# Side-chain swaps in a nanobody against an Acinetobacter pentapeptide repeat protein

Target sequence: MTQNHEIKNRWTGEVLFTCEIPEGMESGMIARHVAEAAIAADANLRDANLRGADLYDADLRDADLYDADLRDADLRGANLRGANLRGAN

Starting nanobody: EVQLVESGGGLVQAGGSLRLSCAASGSISSIVIMGWYRQAPGKQRVVVASISSRGSADYSNSVKGRFTISRDNAKNTVYLQMNSLKPEDTAVYYCWLAKVNKPAYWGQGTQVTVSS

Structure prediction before any mutation:
């Protein structure tokens, strides 16, 4: 069985990106995979609500995270080379 | 539509190695993740490893350090190198992939059996 996983706008709740991830993925992997998939698809993550996201070791290179909500996110080991974090919390 | 064909399964003694392959064909544009799940008898299908189109790999804790996922973009093929195999690795291994805004796609699975 699969489930849609979404990244939403921090202000409006509008869905910015979705993908299906099969059940059976460990909970600590889900947010990282969804974020990495969004970046690989060139999704616009400006204003993204990533509050509390487990992004440990995530590959976030070149991500557009302008004004994203990253409060309480785990970014240890994440690769942010080239990412736009202007205005992000 | 996408077709996924797994190969490389078989019977191996504990401590041995196998290499699984999964070739994707059909509508293969916009693949964002490829990977492997496995299902042991009587158990739920669970993640083994995944790899992004940009080459970033991730592994379940049960296989870290023993399994390596890789992909060959020219062949649209993902590989799973399985080393130091244990009887608990016995399962049907399923290739899967995700595309932007599409349902996930699955292969039909390949049996891996690790004897003690």
């Amino acid at each position: 069985m699969t489930q849609n996983h979404e990244i939403k706008n921090r202000w409006t709740g509008e869905v910015l990106f979705t993908c299906e991830i099969p059940e059976g993925m460990e909970s600590g992997m889900i947010a990282r995979h969804v974020a990495e998939a969004a970046i690989a698809a060139d999704a616009n993550l400006r204003d993204a609500n990533l509050r509390g996201a487990d992004l440990y070791d995530a590959d976030l290179r070149d991500a557009d995270l302008y004004d994203a909500d990253l409060r309480d996110a785990d970014l240890r080991g994440a690769n942010l080379r080239g990412a736009n974090l202007r205005g992000a919390n | 539509e996408v077709q996924l064909v797994e190969s490389g399964g078989g019977l191996v003694q504990a401590g041995g190695s196998l290499r699984l392959s999964c070739a994707a064909s059909g509508s293969i544009s916009s693949i964002v993740i490829m990977g492997w799940y496995r299902q042991a008898p009587g158990k739920q299908r669970v993640v083994v490893a995944s790899i992004s189109s940009r080459g970033s790999a991730d592994y379940s804790n049960s296989v870290k350090g023993r399994f390596t996922i890789s992909r060959d973009n020219a062949k649209n093929t993902v590989y799973l190198q399985m080393n130091s195999l244990k009887p608990e690795d016995t399962a049907v291994y399923y290739c899967w992939l995700a595309k932007v805004n599409k349902p996930a796609y699955w292969g039909q699975g390949t049996q891996v059996t690790v004897s003690s």

The target is a pentapeptide repeat-containing protein, or possibly one domain of it, from an unclassified Acinetobacter. Its site includes a strand (Cys19 to Ile21), the following loop (Pro22 to Glu26), a helical face (Met29 to Ala41) and a loop carrying Asp59 and Arg61. Nanobody residues are numbered sequentially, not by an antibody scheme.

At the start, the nanobody's CDR3 and framework meet the strand and adjoining loop, CDR1 rests on the helix, and CDR2 reaches from the helix to the target's Arg61. All structures and binding effects here are computed, and confirming them would take experiments.

Every swap is in the nanobody. Each variant is built on, and compared with, the best design so far, called the reference.

## CDR2 and the helical face

Variant 1 is Ser53Ala, at a CDR2 serine that only grazes the target's Ala40. Predicted affinity is about the same, and the starting design remains the reference. Alanine makes the same faint contact, so the hydroxyl seems to contribute little.

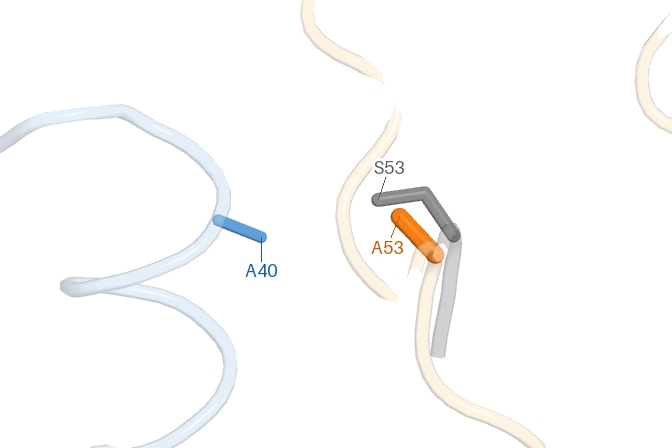
Ser53Ala near the target's Ala40, with the old side chain in gray, the new one in orange and target residues in blue. Each close-up shows one of several predicted models, with close polar atoms joined by dashes; the text counts only contacts that most of the models share.

Variant 2 combines Ser56Arg in CDR2 with Trp96Leu in CDR3. The serine lightly touches the target's Glu36 and Asp59, and the tryptophan lies against its Pro22 and Met25. The pair scores level with the reference and is not kept. Arg56 forms a salt bridge with the target's Glu36 but also approaches the like charge of its Arg32, while Leu96 keeps Pro22 and loses Met25. Gains and losses may cancel.

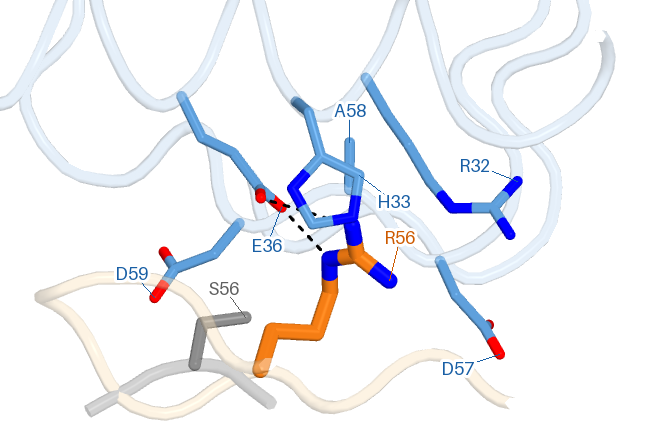
Ser56Arg among the target's Arg32, His33, Glu36 and Asp59.

## CDR3 along the strand

Variant 3 is Ala98Leu, where the CDR3 alanine just reaches the target's Glu20. Predicted affinity rises sharply, and this becomes the reference. Leucine brushes the target's Cys19, Glu20 and Ile21. Elsewhere, the nanobody's Val32 picks up the target's Ala40, and its Arg54 adds a backbone hydrogen bond to the target's Arg61. The longer hydrophobic side chain may fill space beside the strand, though such light contacts do not fully explain the size of the gain.

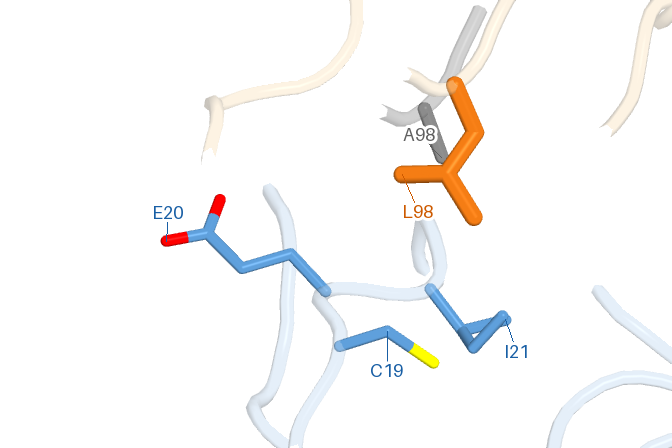
Ala98Leu beside the target's Cys19, Glu20 and Ile21.

Variant 4 pairs the reversal Leu98Ala with Ala104Pro, also in CDR3. Leu98 skims the target's strand, and Ala104 sits loosely by its Thr2, Glu20 and Pro22. This combination scores far below the reference and is dropped. Pro104 presses closer to those residues, but Ala98 no longer reaches Ile21, and the nanobody's Val47 loses its backbone hydrogen bond with the target's Gly24. Giving up leucine probably accounts for much of the loss, leaving proline's own effect unclear.

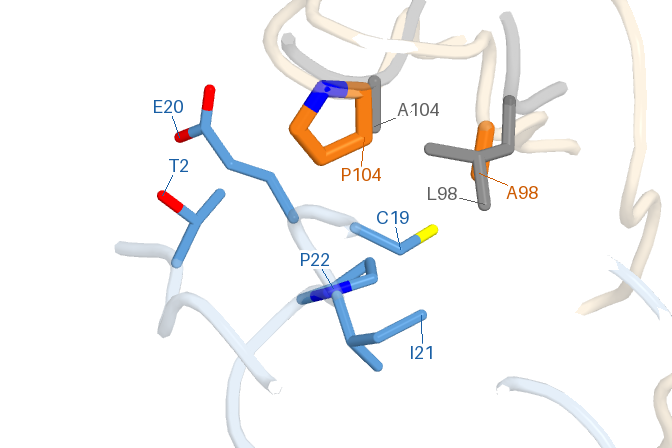
Ala104Pro and Leu98Ala with the target's Thr2 and Cys19 to Pro22.

## CDR1 and CDR2 around the target's Glu36

Variant 5 makes Ile33Thr in CDR1 and Ser52Thr in CDR2. The isoleucine rests on the target's His33, and the serine has marginal contact with its Glu36. Together the swaps are predicted to boost binding, and both enter the reference. Thr33 keeps the histidine contact, Thr52 settles against the target's Glu36 and Ala40, and the nanobody's Ser56 draws closer to Glu36 and Asp59. Threonine's extra methyl at 52 may improve the fit on the helix, but neither swap is tested alone.

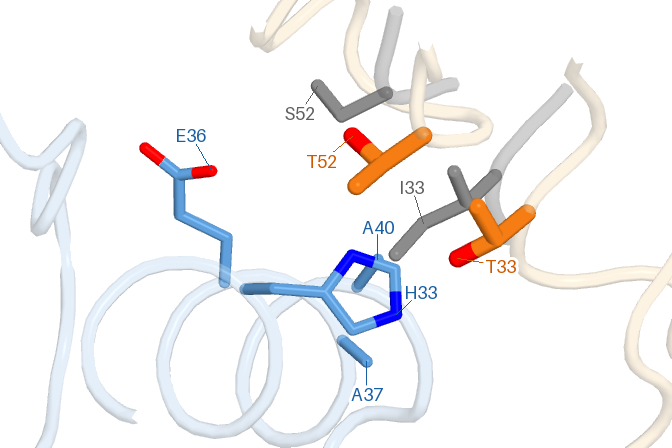
Ile33Thr and Ser52Thr facing the target's His33, Glu36, Ala37 and Ala40.

Variant 6 carries Ser56Asn and Tyr59Gln, both in CDR2. Ser56 lies against the target's Glu36 and Asp59, hydrogen bonding to the latter, while Tyr59 grazes its Met29. Predicted affinity is much lower, so the reference stands. Asn56 hydrogen bonds to Glu36 instead, and Gln59 has no lasting target contact. Either the shifted bond or the missing aromatic ring could be responsible.

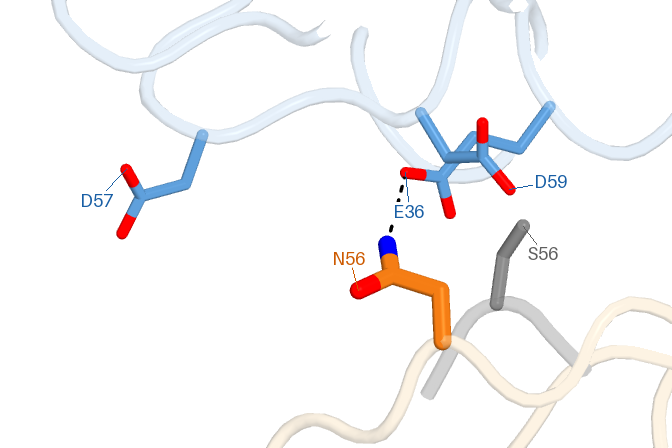
Ser56Asn near the target's Glu36, Asp57 and Asp59.

Variant 7 brings Thr52Ile and Tyr59Trp. The threonine contacts the target's Glu36 and Ala40, and the tyrosine is at the edge of its Met29. Predicted affinity hardly moves, and neither swap is kept. Ile52 holds Glu36 but not Ala40, and Trp59 only brushes the target's Glu26 and Met29. The extra bulk seems to find little new surface to cover.

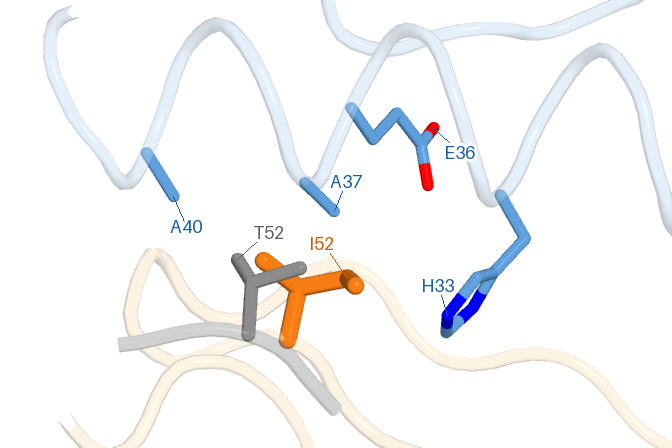
Thr52Ile opposite the target's His33, Glu36, Ala37 and Ala40.

## The strand and the helix

Variant 8 is Ala104Val, at an alanine whose backbone hydrogen bonds to the target's Glu20. Predicted affinity falls steeply, and alanine stays. Valine keeps the bond and adds side-chain contact with the target's Thr2, Glu20 and Pro22. Farther off, the nanobody's Thr33, Arg54 and Ser56 lose their packing against the target's His33, Ile39 and Glu36, respectively. The nanobody may shift slightly, but the local contacts do not explain the drop.

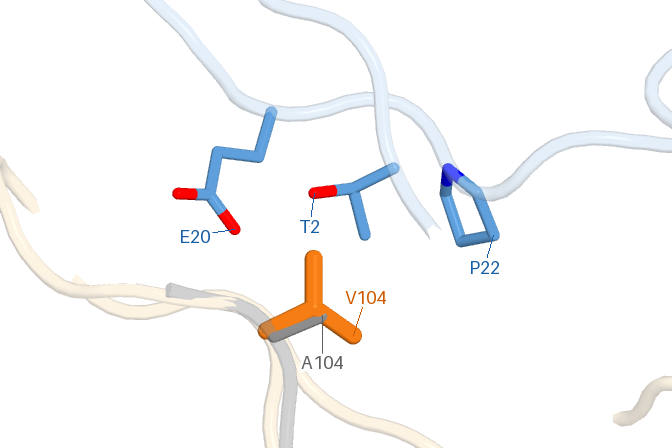
Ala104Val beside the target's Thr2, Glu20 and Pro22.

Variant 9 joins Ser56Lys with Val100Phe in CDR3. The serine sits on the target's Glu36 and hydrogen bonds to its Asp59, and the valine just meets its Ala41. The variant scores far below the reference and is set aside. No reliable bound arrangement emerges, so there are no new contacts to read. Both side chains are larger and might crowd the interface, but that is conjecture.

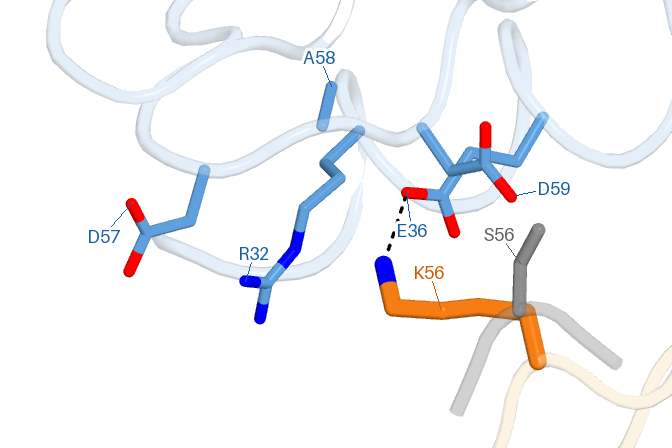
Ser56Lys with the target's Arg32, Glu36, Asp57 and Asp59.

Variant 10 is Ala104Lys, again replacing the alanine bonded through its backbone to the target's Glu20. The swap is predicted to diminish binding greatly and is not kept. Lysine touches the target's Thr2, forms no salt bridge with Glu20 and loses the backbone bond. The nanobody's Tyr37 also comes away from the target's Pro22 and Gly24. The long, charged side chain probably unsettles this edge, and a nearby acid does not guarantee it a partner.

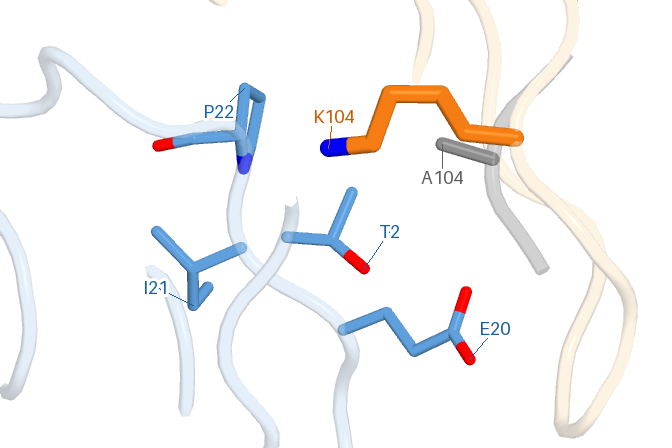
Ala104Lys near the target's Thr2, Glu20, Ile21 and Pro22.

Variant 11 combines Asp58Leu in CDR2 with Ala104Ile. Asp58 forms a salt bridge with the target's Arg32 but sits near the like charge of its Glu36, and Ala104 has its backbone bond to Glu20. Predicted affinity is higher, and the reference takes both swaps.

Leu58 spreads across the target's Met29, Arg32 and His33, and the nanobody's Ala57 gains a backbone hydrogen bond to Arg32. Ile104 keeps the Glu20 bond while lying against Glu20 and Pro22. In the framework, Arg45 and Val47 gain contact with the target's Glu23 and Pro22, as Tyr37 lets go of Pro22. Covering the helix and removing a repulsion may outweigh the lost salt bridge. Neither swap can be credited alone, particularly since the similar valine at 104 fares poorly by itself.

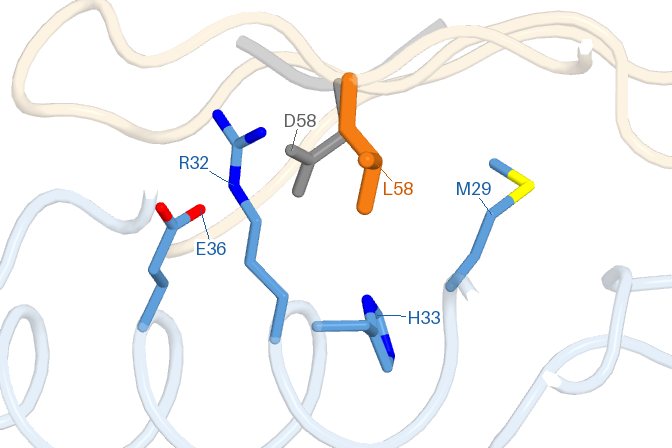
Asp58Leu against the target's Met29, Arg32, His33 and Glu36.

## CDR3 between the helix and the strand

Variant 12 is Val100Asn, where the valine now rests on the target's Ala41. Predicted affinity is essentially unchanged, and valine is retained. Asparagine makes the same contact, suggesting that a modestly sized side chain here can be polar or nonpolar.

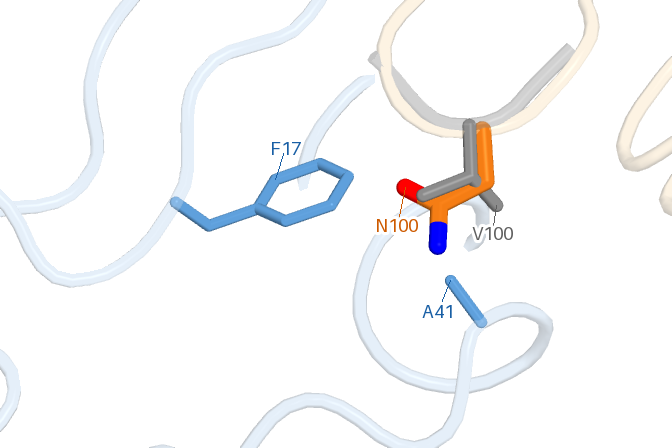
Val100Asn with the target's Phe17 and Ala41.

Variant 13 makes Leu98Val and Pro103Lys. Leu98 now sits against the target's Cys19, and Pro103 skims its Glu20. The pair scores below the reference and is dropped. Val98 has no steady hold on the target, and Lys103 only grazes Glu20, without a salt bridge. The result fits a need for leucine's reach at 98, although losing proline's rigidity could also matter.

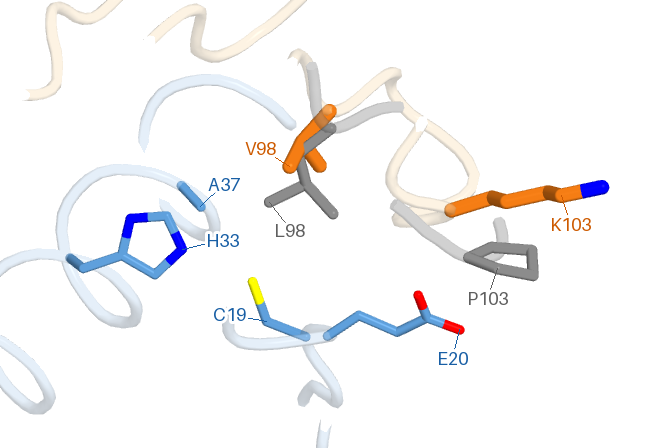
Leu98Val and Pro103Lys with the target's Cys19, Glu20, His33 and Ala37.

## CDR2 between the target's Arg32 and Arg61

Variant 14 is Ala57Pro, at a residue that hydrogen bonds to the target's Arg32 through its backbone. It scores on a par with the reference, which keeps alanine. Proline preserves the bond, consistent with a contact that uses the backbone carbonyl and depends little on the side chain.

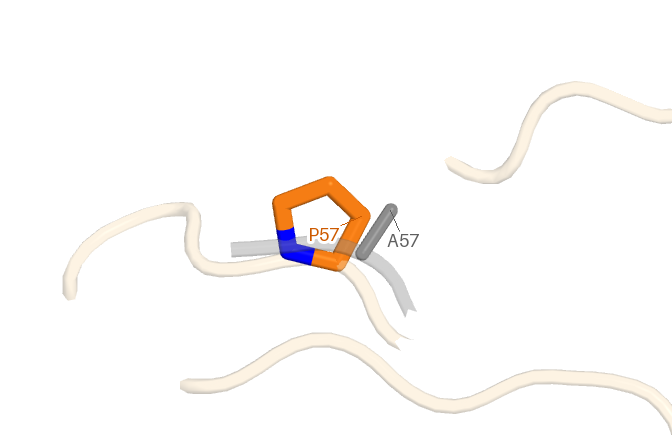
Ala57Pro, with no target residue close enough to be drawn.

Variant 15 pairs Arg54Pro with Tyr59Glu. Arg54 lies against the target's Ala40 and Arg61, forms a salt bridge with its Asp59 and hydrogen bonds with Arg61 despite their like charges. Tyr59 is in slight contact with the target's Met29. Predicted affinity drops a long way, and the reference is unchanged. Pro54 makes no stable contact, while Glu59 still grazes Met29. Loss of the arginine's network is the likeliest cause, though the added acid may contribute.

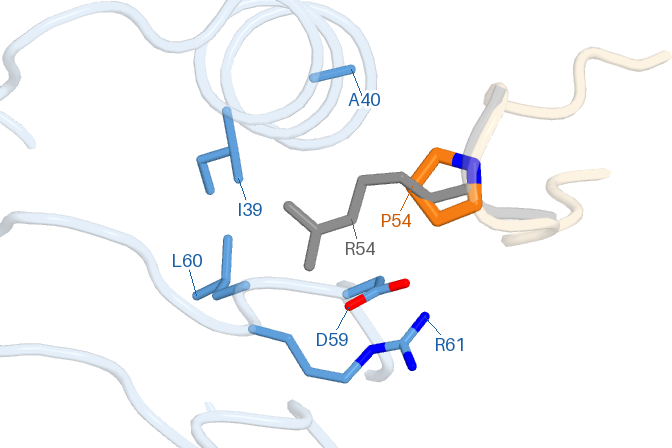
Arg54Pro near the target's Ile39, Ala40, Asp59, Leu60 and Arg61.

Variant 16 carries Ser56Lys and Tyr59Leu. Ser56 now hydrogen bonds to the target's Arg32 and Glu36 and touches its Asp59, while Tyr59 still skims Met29. Predicted affinity is far lower, and both swaps are discarded. Lys56 forms salt bridges with the target's Glu36 and Asp57, and Leu59 stays at the edge of Met29. However, the serine's bond to Arg32 is gone, as are the nanobody's Ala57 bond to Arg32 and its Leu58 contact with Met29. The new charge pairs may come at the cost of the loop's seating on the helix.

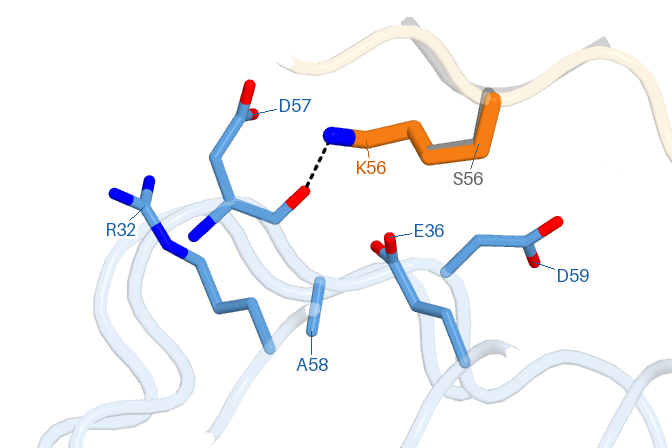
Ser56Lys among the target's Arg32, Glu36, Asp57, Ala58 and Asp59.

Variant 17 combines Ser56Pro and Leu58Lys. The serine bridges the target's Arg32 and Glu36, and the leucine covers its Met29, Arg32 and His33. The swaps are predicted to diminish binding severely and are not adopted. Pro56 retains only contact with the target's Asp59. Lys58 forms a salt bridge with Glu36 but gives up Met29 and His33 and places a positive charge beside Arg32. The nanobody's Ala57 and Asn61 also lose their backbone bonds. The salt bridge apparently cannot make up for these losses.

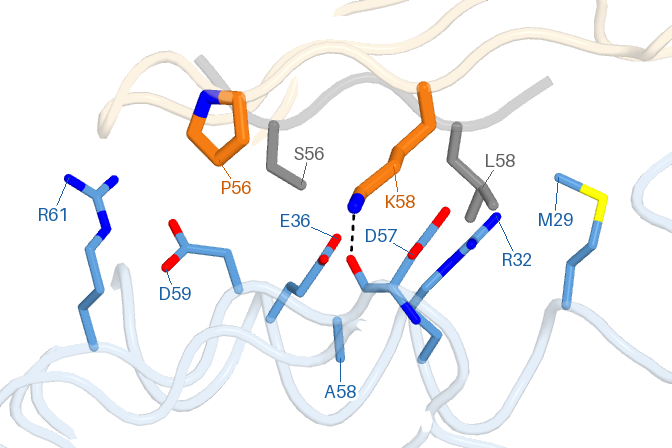
Leu58Lys and Ser56Pro with the target's Met29, Arg32, Glu36, Asp57 and Asp59.

## The resulting design

The best design overall is variant 11, carrying Ile33Thr, Ser52Thr, Asp58Leu, Ala98Leu and Ala104Ile. Its predicted affinity is far higher than that of the starting nanobody, and its interface is modelled with confidence.

Final nanobody: EVQLVESGGGLVQAGGSLRLSCAASGSISSIVTMGWYRQAPGKQRVVVASITSRGSALYSNSVKGRFTISRDNAKNTVYLQMNSLKPEDTAVYYCWLLKVNKPIYWGQGTQVTVSS

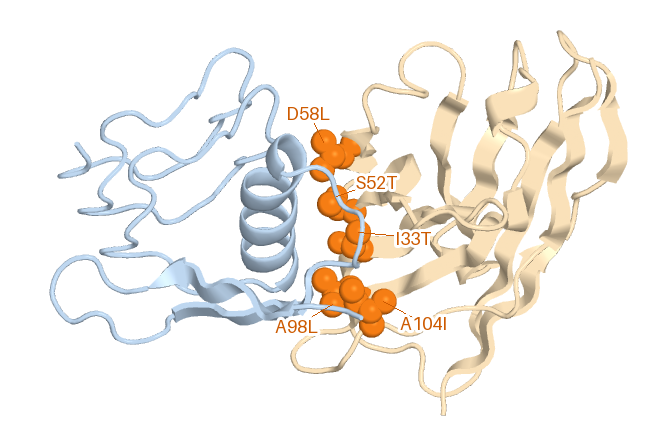
The whole final complex, with the target in pale blue, the nanobody in pale orange and the side chains that differ from the start as orange spheres.

## What this target wants from a binder

Along the target's strand, the predictions favor a hydrophobic side chain at nanobody position 98 long enough to reach Cys19. Leucine there is the only gain traced to a single swap. Position 104 bonds to the target's Glu20 through its backbone and is sensitive: valine and lysine each lower predicted affinity, and isoleucine is supported only alongside Leu58. The nanobody's Val47 and Trp96 rest on the target's Pro22, with Val47 and Asn61 making backbone bonds to the adjoining loop.

On the helix, the predictions favor nonpolar Leu58 over the target's Met29, Arg32 and His33, a small polar Ser56 between Arg32 and Glu36, and the threonine pair at 33 and 52. The nanobody's Arg54 appears to anchor CDR2 at the target's Asp59 and Arg61. These preferences come from paired swaps and are less certain. Positions 53, 57 and 100 tolerate alanine, proline and asparagine, respectively, without a predicted gain.

The predictions argue against shortening Leu98, removing Arg54, or adding positive charge simply because a target acid is close. Arg32 sits beside Glu36 on the target, so a charge attracted to one can be repelled by the other, and no variant that introduces lysine or arginine scores above its reference.